# Shaping a nanobody against a family I36 peptidase inhibitor

We start with a 120-residue nanobody that rests all three CDR loops, and part of its framework, against its target, a protein of peptidase inhibitor family I36.

Starting design: QVQLVESGGGLVQAGGSLRLSCAASGFISNIWAVNWFRRAPGKEREFVAAIKMSDGRTFYTDSVQGRFTISRDHAKNTVSLQMNSLRPEDTAVYYCAAFGGSDTDSLLYWGQGTRVTVSA

Target: MKLRAWSFAAALALTALALPAQEAAAAAAPSCPDGSVCFYSGEGFGGSTWEWTARSGYRDMPPFLHDHVGSFVASTRACFINWGPVEKRDVFNGDYRSRYQGDFGGRIDGVGPGAC

Predicted complex (target, then binder):
């Protein structure tokens, strides 16, 4: 039986068109209203969200964000608080973190307006 | 529904003291914190002090730290603001506010306010 293996090495020229490396866009931080901090349960500004407005005063983190802030954008001065043990982090207008769970985001219990 | 009523405002000389109260009527569930705010003439409302309802921990704005004390009485369902060493810049209408609700839909209940005037 004649089976000629067709040797068609189609030279697929691997075009070395450099795909633009989509650098993990440290996603440009999403917009967050002036006077607010926008919290995200997921890193990279994903997951469930909560907007805290400084005019609303001190708030406990809602349960889904308690010790579980994956990312945030701050458009106001704020104080992030761990109550057990007492630890505080000053946050400034314009601050953001795309990967925060492994930092203070993993132990935050509350947020208040202004300086710590 | 929650109703908040502030009391204890009045006229006092600089250096004096006042004690404000915030009484809540009706059933309050899932209230996480009670805050005091104030609005001075011609200014925006600003945060003054807060108390966590679960454990009594407190948080104050810088300008009142050491002079004002927020406290609670679970039995009477009240929150108080003791204001000592009062200054003319403390002149404002003071409001209490309660935060509570679900973890995705927080509600803010406001009182009507009580006026504090501190004369020089």
């Amino acid at each position: 039986m004649k089976l000629r293996a067709w040797s068609f090495a189609a030279a697929l020229a691997l075009t070395a068109l450099a795909l633009p490396a989509q650098e993990a866009a440290a996603a440009a931080a999403p917009s967050c209203p002036d006077g607010s901090v926008c919290f995200y349960s997921g890193e990279g500004f994903g997951g469930s969200t909560w907007e805290w407005t400084a005019r609303s005063g001190y708030r406990d983190m809602p349960p889904f964000l308690h010790d579980h802030v994956g990312s945030f954008v701050a458009s106001t001065r704020a104080c992030f608080i761990n109550w057990g043990p007492v630890e505080k982090r000053d946050v400034f207008n314009g601050d953001y973190r795309s990967r925060y769970q492994g930092d203070f985001g993993g132990r935050i219990d509350g947020v208040g307006p202004g300086a710590c | 529904q929650v109703q908040l009523v502030e009391s204890g405002g009045g006229l006092v000389q600089a250096g004096g003291s006042l004690r404000l109260s915030c009484a809540a009527s009706g059933f309050i569930s899932n209230i996480w914190a009670v805050n005091w705010f104030r609005r001075a003439p011609g200014k925006e409302r600003e945060f003054v002090a807060a108390i966590k309802m679960s454990d009594g921990r407190t948080f104050y704005t810088d300008s009142v730290q050491g002079r004002f004390t927020i406290s609670r009485d679970h039995a009477k369902n009240t929150v108080s603001l003791q204001m000592n060493s009062l200054r003319p810049e403390d002149t404002a209408v003071y409001y209490c506010a309660a935060f509570g609700g679900s973890d995705t839909d927080s509600l803010l209940y406001w009182g009507q306010g009580t006026r504090v005037t501190v004369s020089a």

We number sequentially along each chain, without an antibody scheme. The binder sits mainly along the target stretch from Arg55 to Pro63, with CDR2 also reaching target Trp83 and Pro113. All structures and binding effects here are computed predictions, and experiments might show otherwise. Each trial modifies the best design so far, which we call the baseline.

## Trial 1: N35H/D103A

Binder Asn35 rests on target Gly57 and hydrogen-bonds to the Tyr58 backbone, while binder Asp103 lies against target Pro62 and Pro63. The prediction for N35H/D103A: a far worse binder.

No reliable bound arrangement emerges. Histidine may fit poorly so near the target backbone, but we cannot separate the two changes.

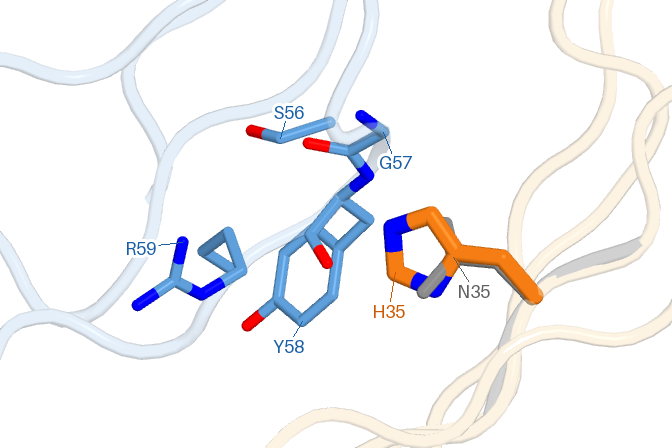
N35H overlaid on the earlier pose near target Gly57 and Tyr58, with the old side chain gray, the new one orange and target residues blue. Dashes in these pictures mark polar contacts in a single prediction; the text follows the consensus of the predictions, so the two can differ.

## Trial 2: A50W/R57W/F59I

In CDR2, Ala50 touches target Tyr58, Arg57 holds target Trp83, and Phe59 covers target Tyr58, Cys79, Ile81, Gly112 and Pro113. The A50W/R57W/F59I variant shows greatly reduced predicted binding.

Its placement is uncertain. Adding two bulky rings while removing another plausibly spoils the fit.

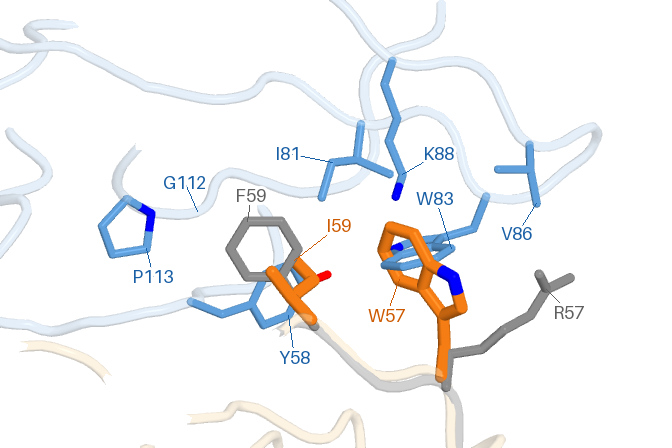
F59I and R57W overlaid on the earlier pose, near target Tyr58, Ile81, Trp83 and Pro113.

## Trial 3: N30S/K52G/F99L

Binder Asn30 has no steady partner. Binder Lys52 lies against target Tyr58 and Trp83 and forms a salt bridge with Asp60, while binder Phe99 meets target Ser56 and Arg59. The N30S/K52G/F99L variant, modelled with the target, is seemingly a much weaker binder.

We get no trustworthy complex. Removing the salt bridge is one suspect, though any of these changes could contribute.

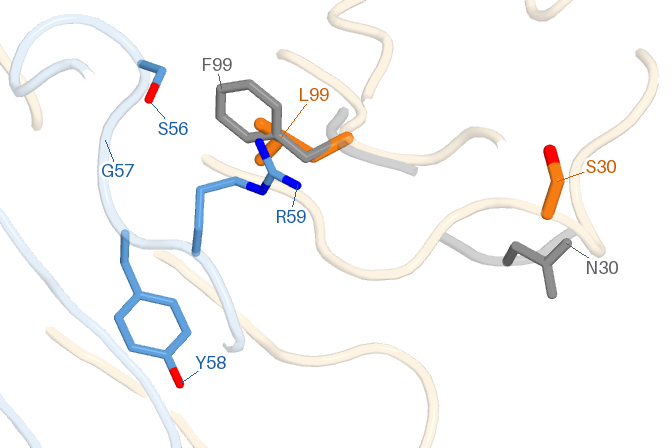
F99L and N30S, with target Ser56 through Arg59.

## Trial 4: A50F/F59V

Back to binder Ala50 and Phe59, which both touch target Tyr58. For the A50F/F59V variant, predicted affinity declines sharply.

The binder finds no convincing position. Perhaps a ring at 50 crowds the interface, or valine cannot cover the surface that Phe59 does.

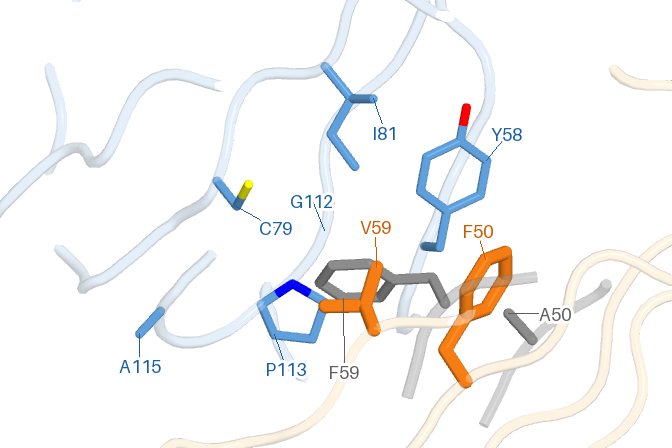
F59V and A50F, with target Tyr58, Cys79, Ile81 and Pro113.

## Trial 5: S106W

In CDR3, Ser106 hydrogen-bonds to target Arg59. When S106W is introduced, the modelled complex is far weaker.

The tryptophan reaches target Trp50, but the hydrogen bond goes, and binder Asn35 loses its packing against target Gly57. The large ring probably disturbs how the binder sits, at a cost its new contact cannot repay.

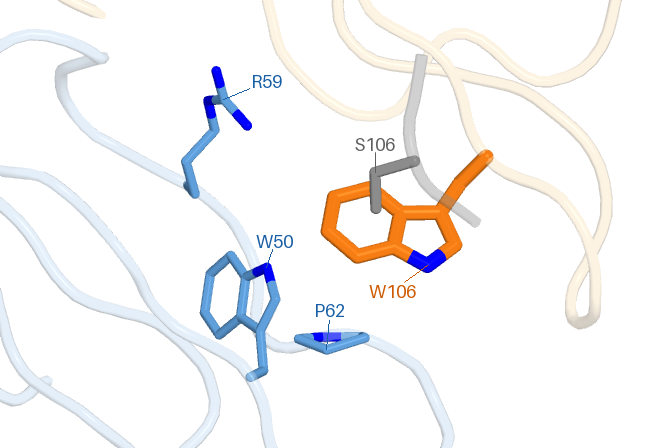
S106W near target Trp50, Arg59 and Pro62, with the old binder overlaid on the new pose.

## Trial 6: A50D/K52R

Binder Ala50 and Lys52 both touch target Tyr58, and the lysine also engages target Trp83 and Asp60. Engineered into the baseline, A50D/K52R is predicted to loosen binding greatly.

There is no dependable structure to inspect. Burying a carboxylate against an aromatic ring is generally costly, which might matter here.

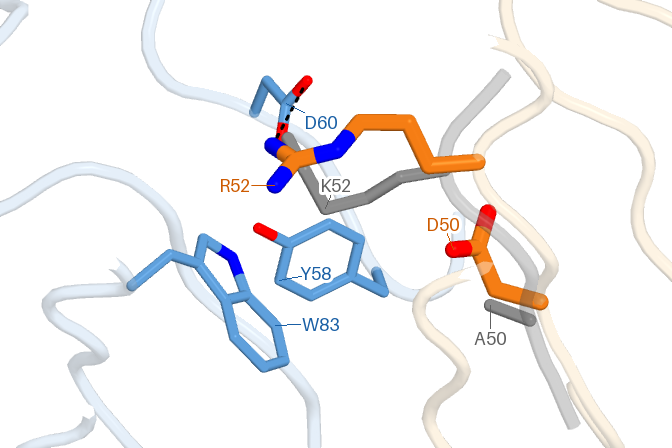
K52R and A50D, with target Tyr58, Asp60 and Trp83.

## Trial 7: K52R

Now we change only binder Lys52, the partner of target Tyr58, Asp60 and Trp83. The prediction for K52R: a far better binder, and our new baseline.

Arginine keeps the same partners, and some packing along target Arg55 to Gly57 actually disappears, so the contacts alone don't explain the gain. Its flat, charged tip may suit an acid flanked by aromatic rings. We can now trace the previous trial's loss to A50D.

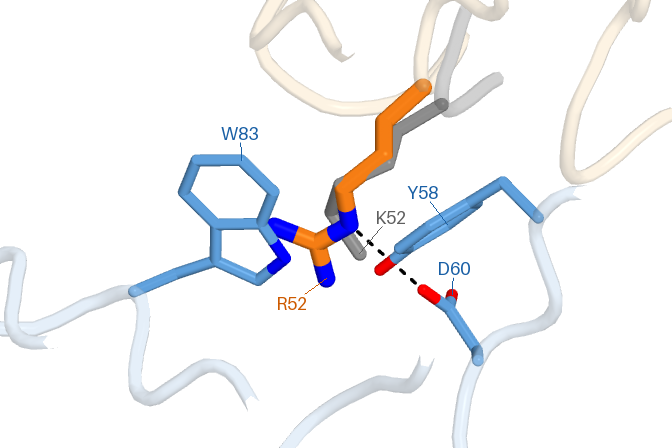
K52R, with target Tyr58, Asp60 and Trp83.

## Trial 8: F99Y/G101S/D105S

In CDR3, Phe99 leans on target Arg59, while Gly101 and Asp105 have no steady partners. The F99Y/G101S/D105S variant shows improved predicted binding, and we carry all three changes forward.

Binder Tyr99 hydrogen-bonds to the backbone of target Tyr58 and Asp60. Binder Ser105 grazes target Arg59, and Ser101 stays free. New backbone hydrogen bonds also link binder Asp103 to target Arg59 and binder Thr104 to target Trp50. The whole loop may sit better, though no single change can take the credit.

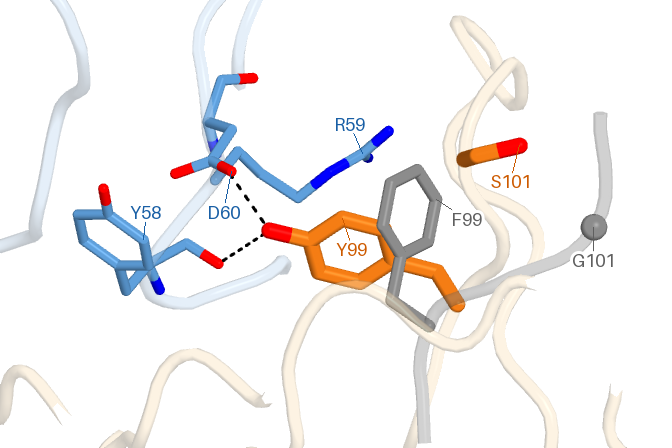
F99Y and G101S, with target Tyr58, Arg59 and Asp60.

## Trial 9: A33V/S102R

Binder Ala33 only just reaches target Tyr58, and binder Ser102 makes no lasting contact. Modelled in the complex, A33V/S102R is seemingly a stronger binder, and it becomes the baseline.

Val33 now presses against target Tyr58, while Arg102 skims target Arg59 through Pro63 and His66. Nearby, binder Arg52 adds packing against target Asp60, binder Tyr99 trades its backbone bond with target Asp60 for one with Ser56, and binder Thr104 loses its bond to target Trp50. Filling space beside Tyr58 plausibly helps, but the changes arrive together.

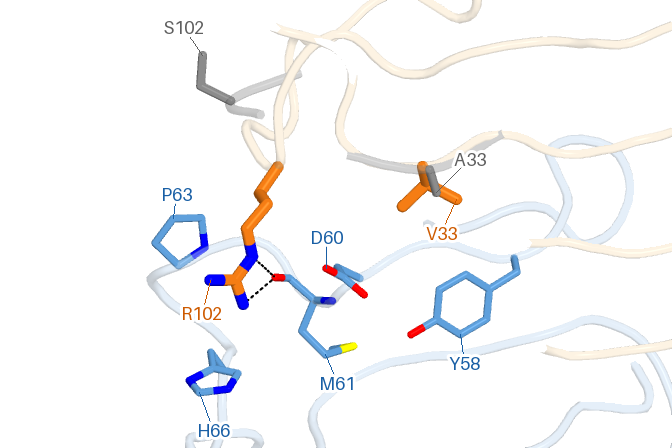
S102R and A33V, with target Tyr58, Asp60, Pro63 and His66.

## Trial 10: Y99R

Binder Tyr99 bonds to the backbone of target Ser56 and lies along Arg59. For the Y99R variant, computed affinity holds about steady, so we keep tyrosine.

Arg99 still lies against target Arg59 despite their like charges, and binder Ser106 gains a hydrogen bond to that residue. These effects may balance, and the tyrosine's hydrogen bond seems dispensable.

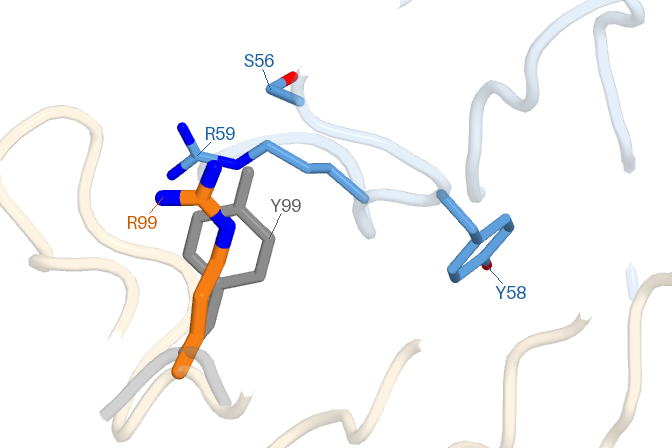
Y99R, with target Ser56, Tyr58 and Arg59.

## Trial 11: V33G/N35Q/T104R

Binder Val33 touches target Tyr58, Asn35 engages target Gly57 and Tyr58, and Thr104 rests on target Trp50 and Pro62. When V33G/N35Q/T104R is introduced, the predicted complex is weaker.

Gln35 keeps the hydrogen bond to the Tyr58 backbone but leaves Gly57, and neither Gly33 nor Arg104 finds a steady partner. Lost packing at any of these sites could account for the decline.

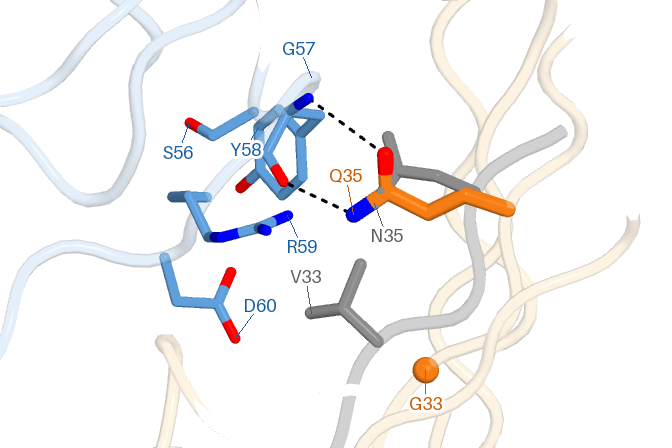
N35Q and V33G, with target Ser56 through Asp60.

## Trial 12: R52G/R102G/T104D

Binder Arg52 holds target Asp60 and Trp83, Arg102 skims the stretch around target Met61, and Thr104 meets target Trp50 and Pro62. Engineered into the baseline, R52G/R102G/T104D loosens predicted binding.

Gly52 and Asp104 make no steady contact, and Gly102 merely brushes target Pro63. Binder Arg57 takes over the salt bridge to target Asp60 but gives up its bond to the Trp83 backbone, apparently an incomplete rescue.

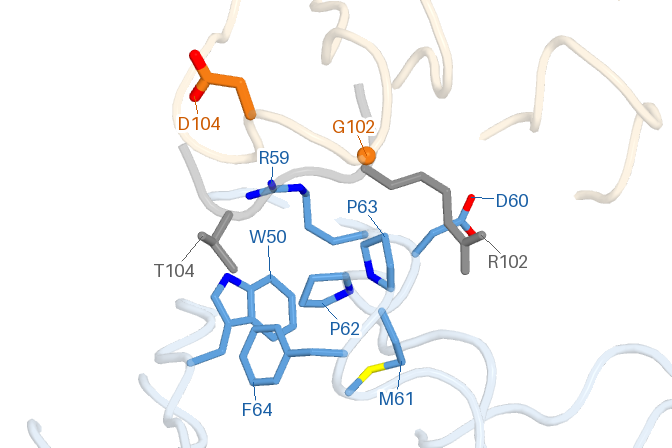
R102G and T104D, with target Trp50 and Arg59 through Phe64.

## Trial 13: R52F

Here we change binder Arg52 alone, where it pairs with target Asp60 and leans on Trp83. The prediction for R52F: a far worse binder.

No credible pose remains. Phenylalanine offers a flat surface but no charge, which suggests that this site needs a positive partner for Asp60.

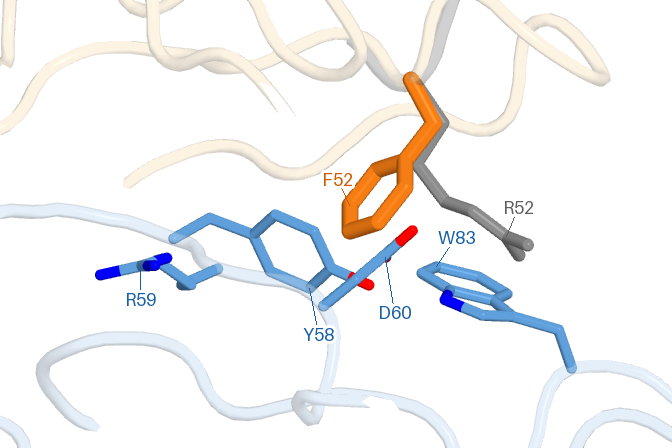
R52F overlaid on the earlier pose, near target Tyr58, Asp60 and Trp83.

## Trial 14: R57Y/R102H

Binder Arg57 lies against target Trp83 and bonds to its backbone, while binder Arg102 lightly touches target Asp60 and its neighbors. The R57Y/R102H variant shows sharply reduced binding in the prediction.

Tyr57 keeps the packing but loses the hydrogen bond. His102 settles against target Asp60, and binder Arg52 loses its packing there. Either disturbance could be responsible.

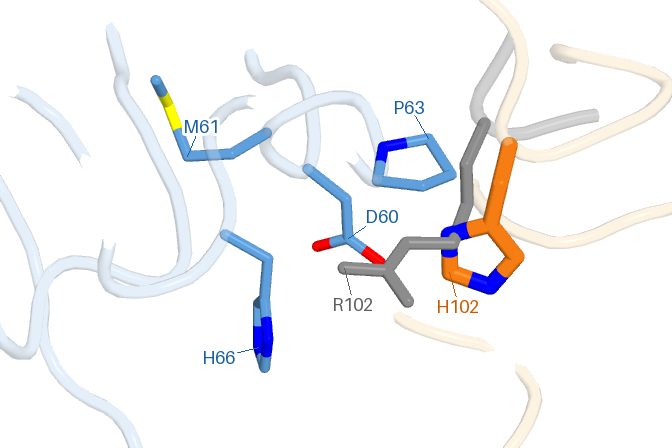
R102H, with target Asp60, Met61, Pro63 and His66.

## Trial 15: R102N

Consider binder Arg102 by itself, with its glancing contacts to target Arg59 through Pro63 and His66. Modelled with the target, the R102N variant seems about the same as a binder, and the baseline stays.

Asparagine brushes the same residues except His66, so positive charge appears unnecessary here.

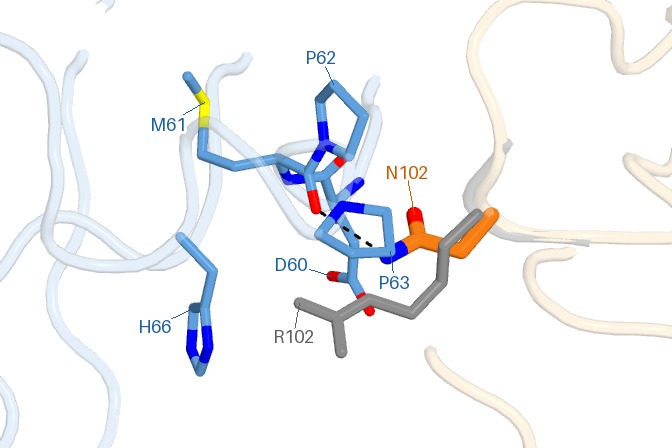
R102N, with target Asp60 through Pro63 and His66.

## Trial 16: T58I

Binder Thr58 makes only faint contact with target Trp83. For the T58I variant, expected affinity holds roughly steady, and we keep threonine.

Isoleucine is just as marginal, so its extra hydrophobic surface probably finds little to cover.

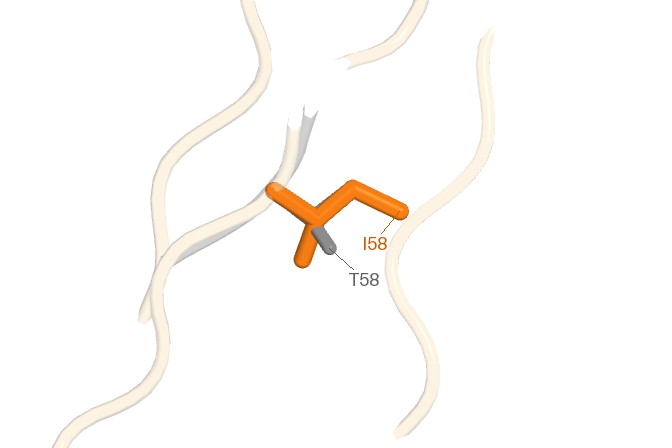
T58I, with no target residue near enough to be drawn.

## Trial 17: A50M/Y99N

Binder Ala50 touches target Tyr58, and binder Tyr99 engages target Ser56 and Arg59. When A50M/Y99N is introduced, the computed complex is weaker.

Met50 reaches both target Tyr58 and Trp83, but binder Phe59 loses its hold on Tyr58. Asn99 lacks the Ser56 bond and scarcely reaches Arg59. Crowding at 50 and lost reach at 99 are both plausible causes.

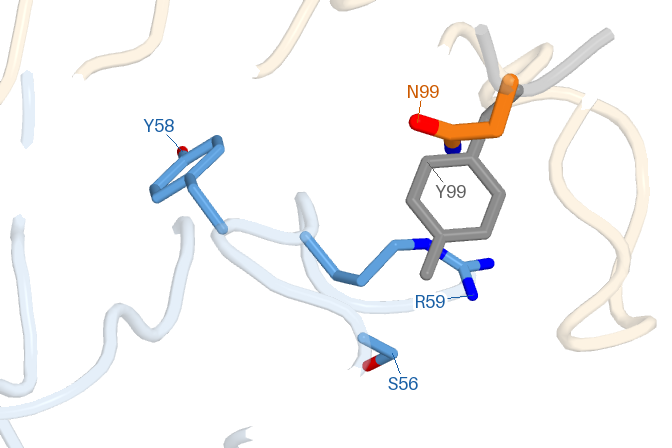
Y99N, with target Ser56, Tyr58 and Arg59.

## Trial 18: T58E

We return to binder Thr58, at the fringe of target Trp83. Engineered into the baseline, T58E roughly preserves predicted binding, and threonine stays.

Glutamate also just grazes Trp83. With polar, hydrophobic and acidic side chains faring alike, this position probably contributes little.

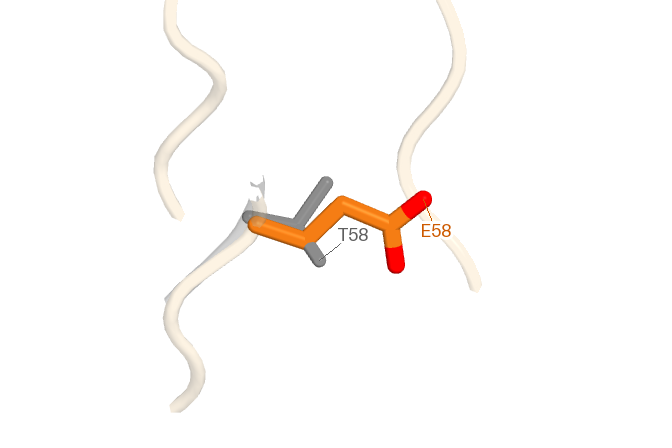
T58E, with no target residue within drawing range.

## What this target wants from a binder

Our best design comes from trial 9 and carries A33V/K52R/F99Y/G101S/S102R/D105S. It is predicted to bind far better than the start, with a confidently modelled interface.

Final design: QVQLVESGGGLVQAGGSLRLSCAASGFISNIWVVNWFRRAPGKEREFVAAIRMSDGRTFYTDSVQGRFTISRDHAKNTVSLQMNSLRPEDTAVYYCAAYGSRDTSSLLYWGQGTRVTVSA

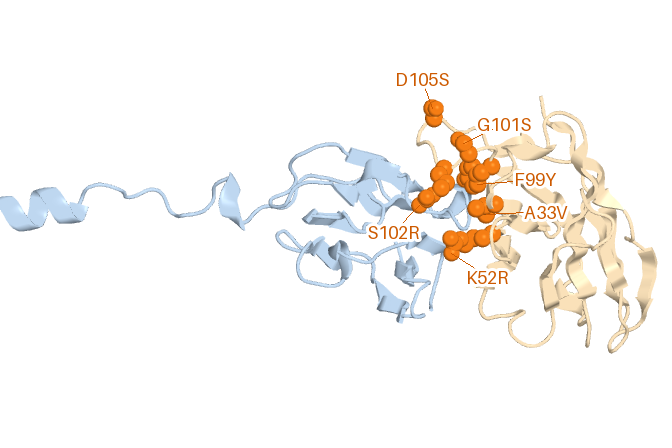
The whole final complex, with the target pale blue, the binder pale orange and side chains that differ from the start as orange spheres.

The predictions favor, most clearly, arginine at binder position 52, pairing with target Asp60 and lying against Trp83. Binder Arg57 supports it by bonding to the Trp83 backbone. Around target Tyr58, they favor a snug nonpolar lining of binder Val33, Phe47, Ala50 and Phe59, with Asn35 bonding to the backbone. Phe59 also covers the patch around target Ile81 and Pro113, while binder Phe37 and Leu108 meet target Ser56.

In CDR3, they favor a side chain at 99 long enough to lie along target Arg59, either tyrosine or arginine, and the best design keeps Thr104 against target Trp50 and Pro62. Binder position 58 is tolerant, and 102 accepts asparagine as readily as arginine.

The clearest things to avoid in the binder are aspartate at 50, phenylalanine at 52 and tryptophan at 106. Enlarging Ala50, shrinking Phe59, or replacing Asn35, Arg57 or Thr104 also accompanies weaker predicted binding, though we see those changes only in combination with others.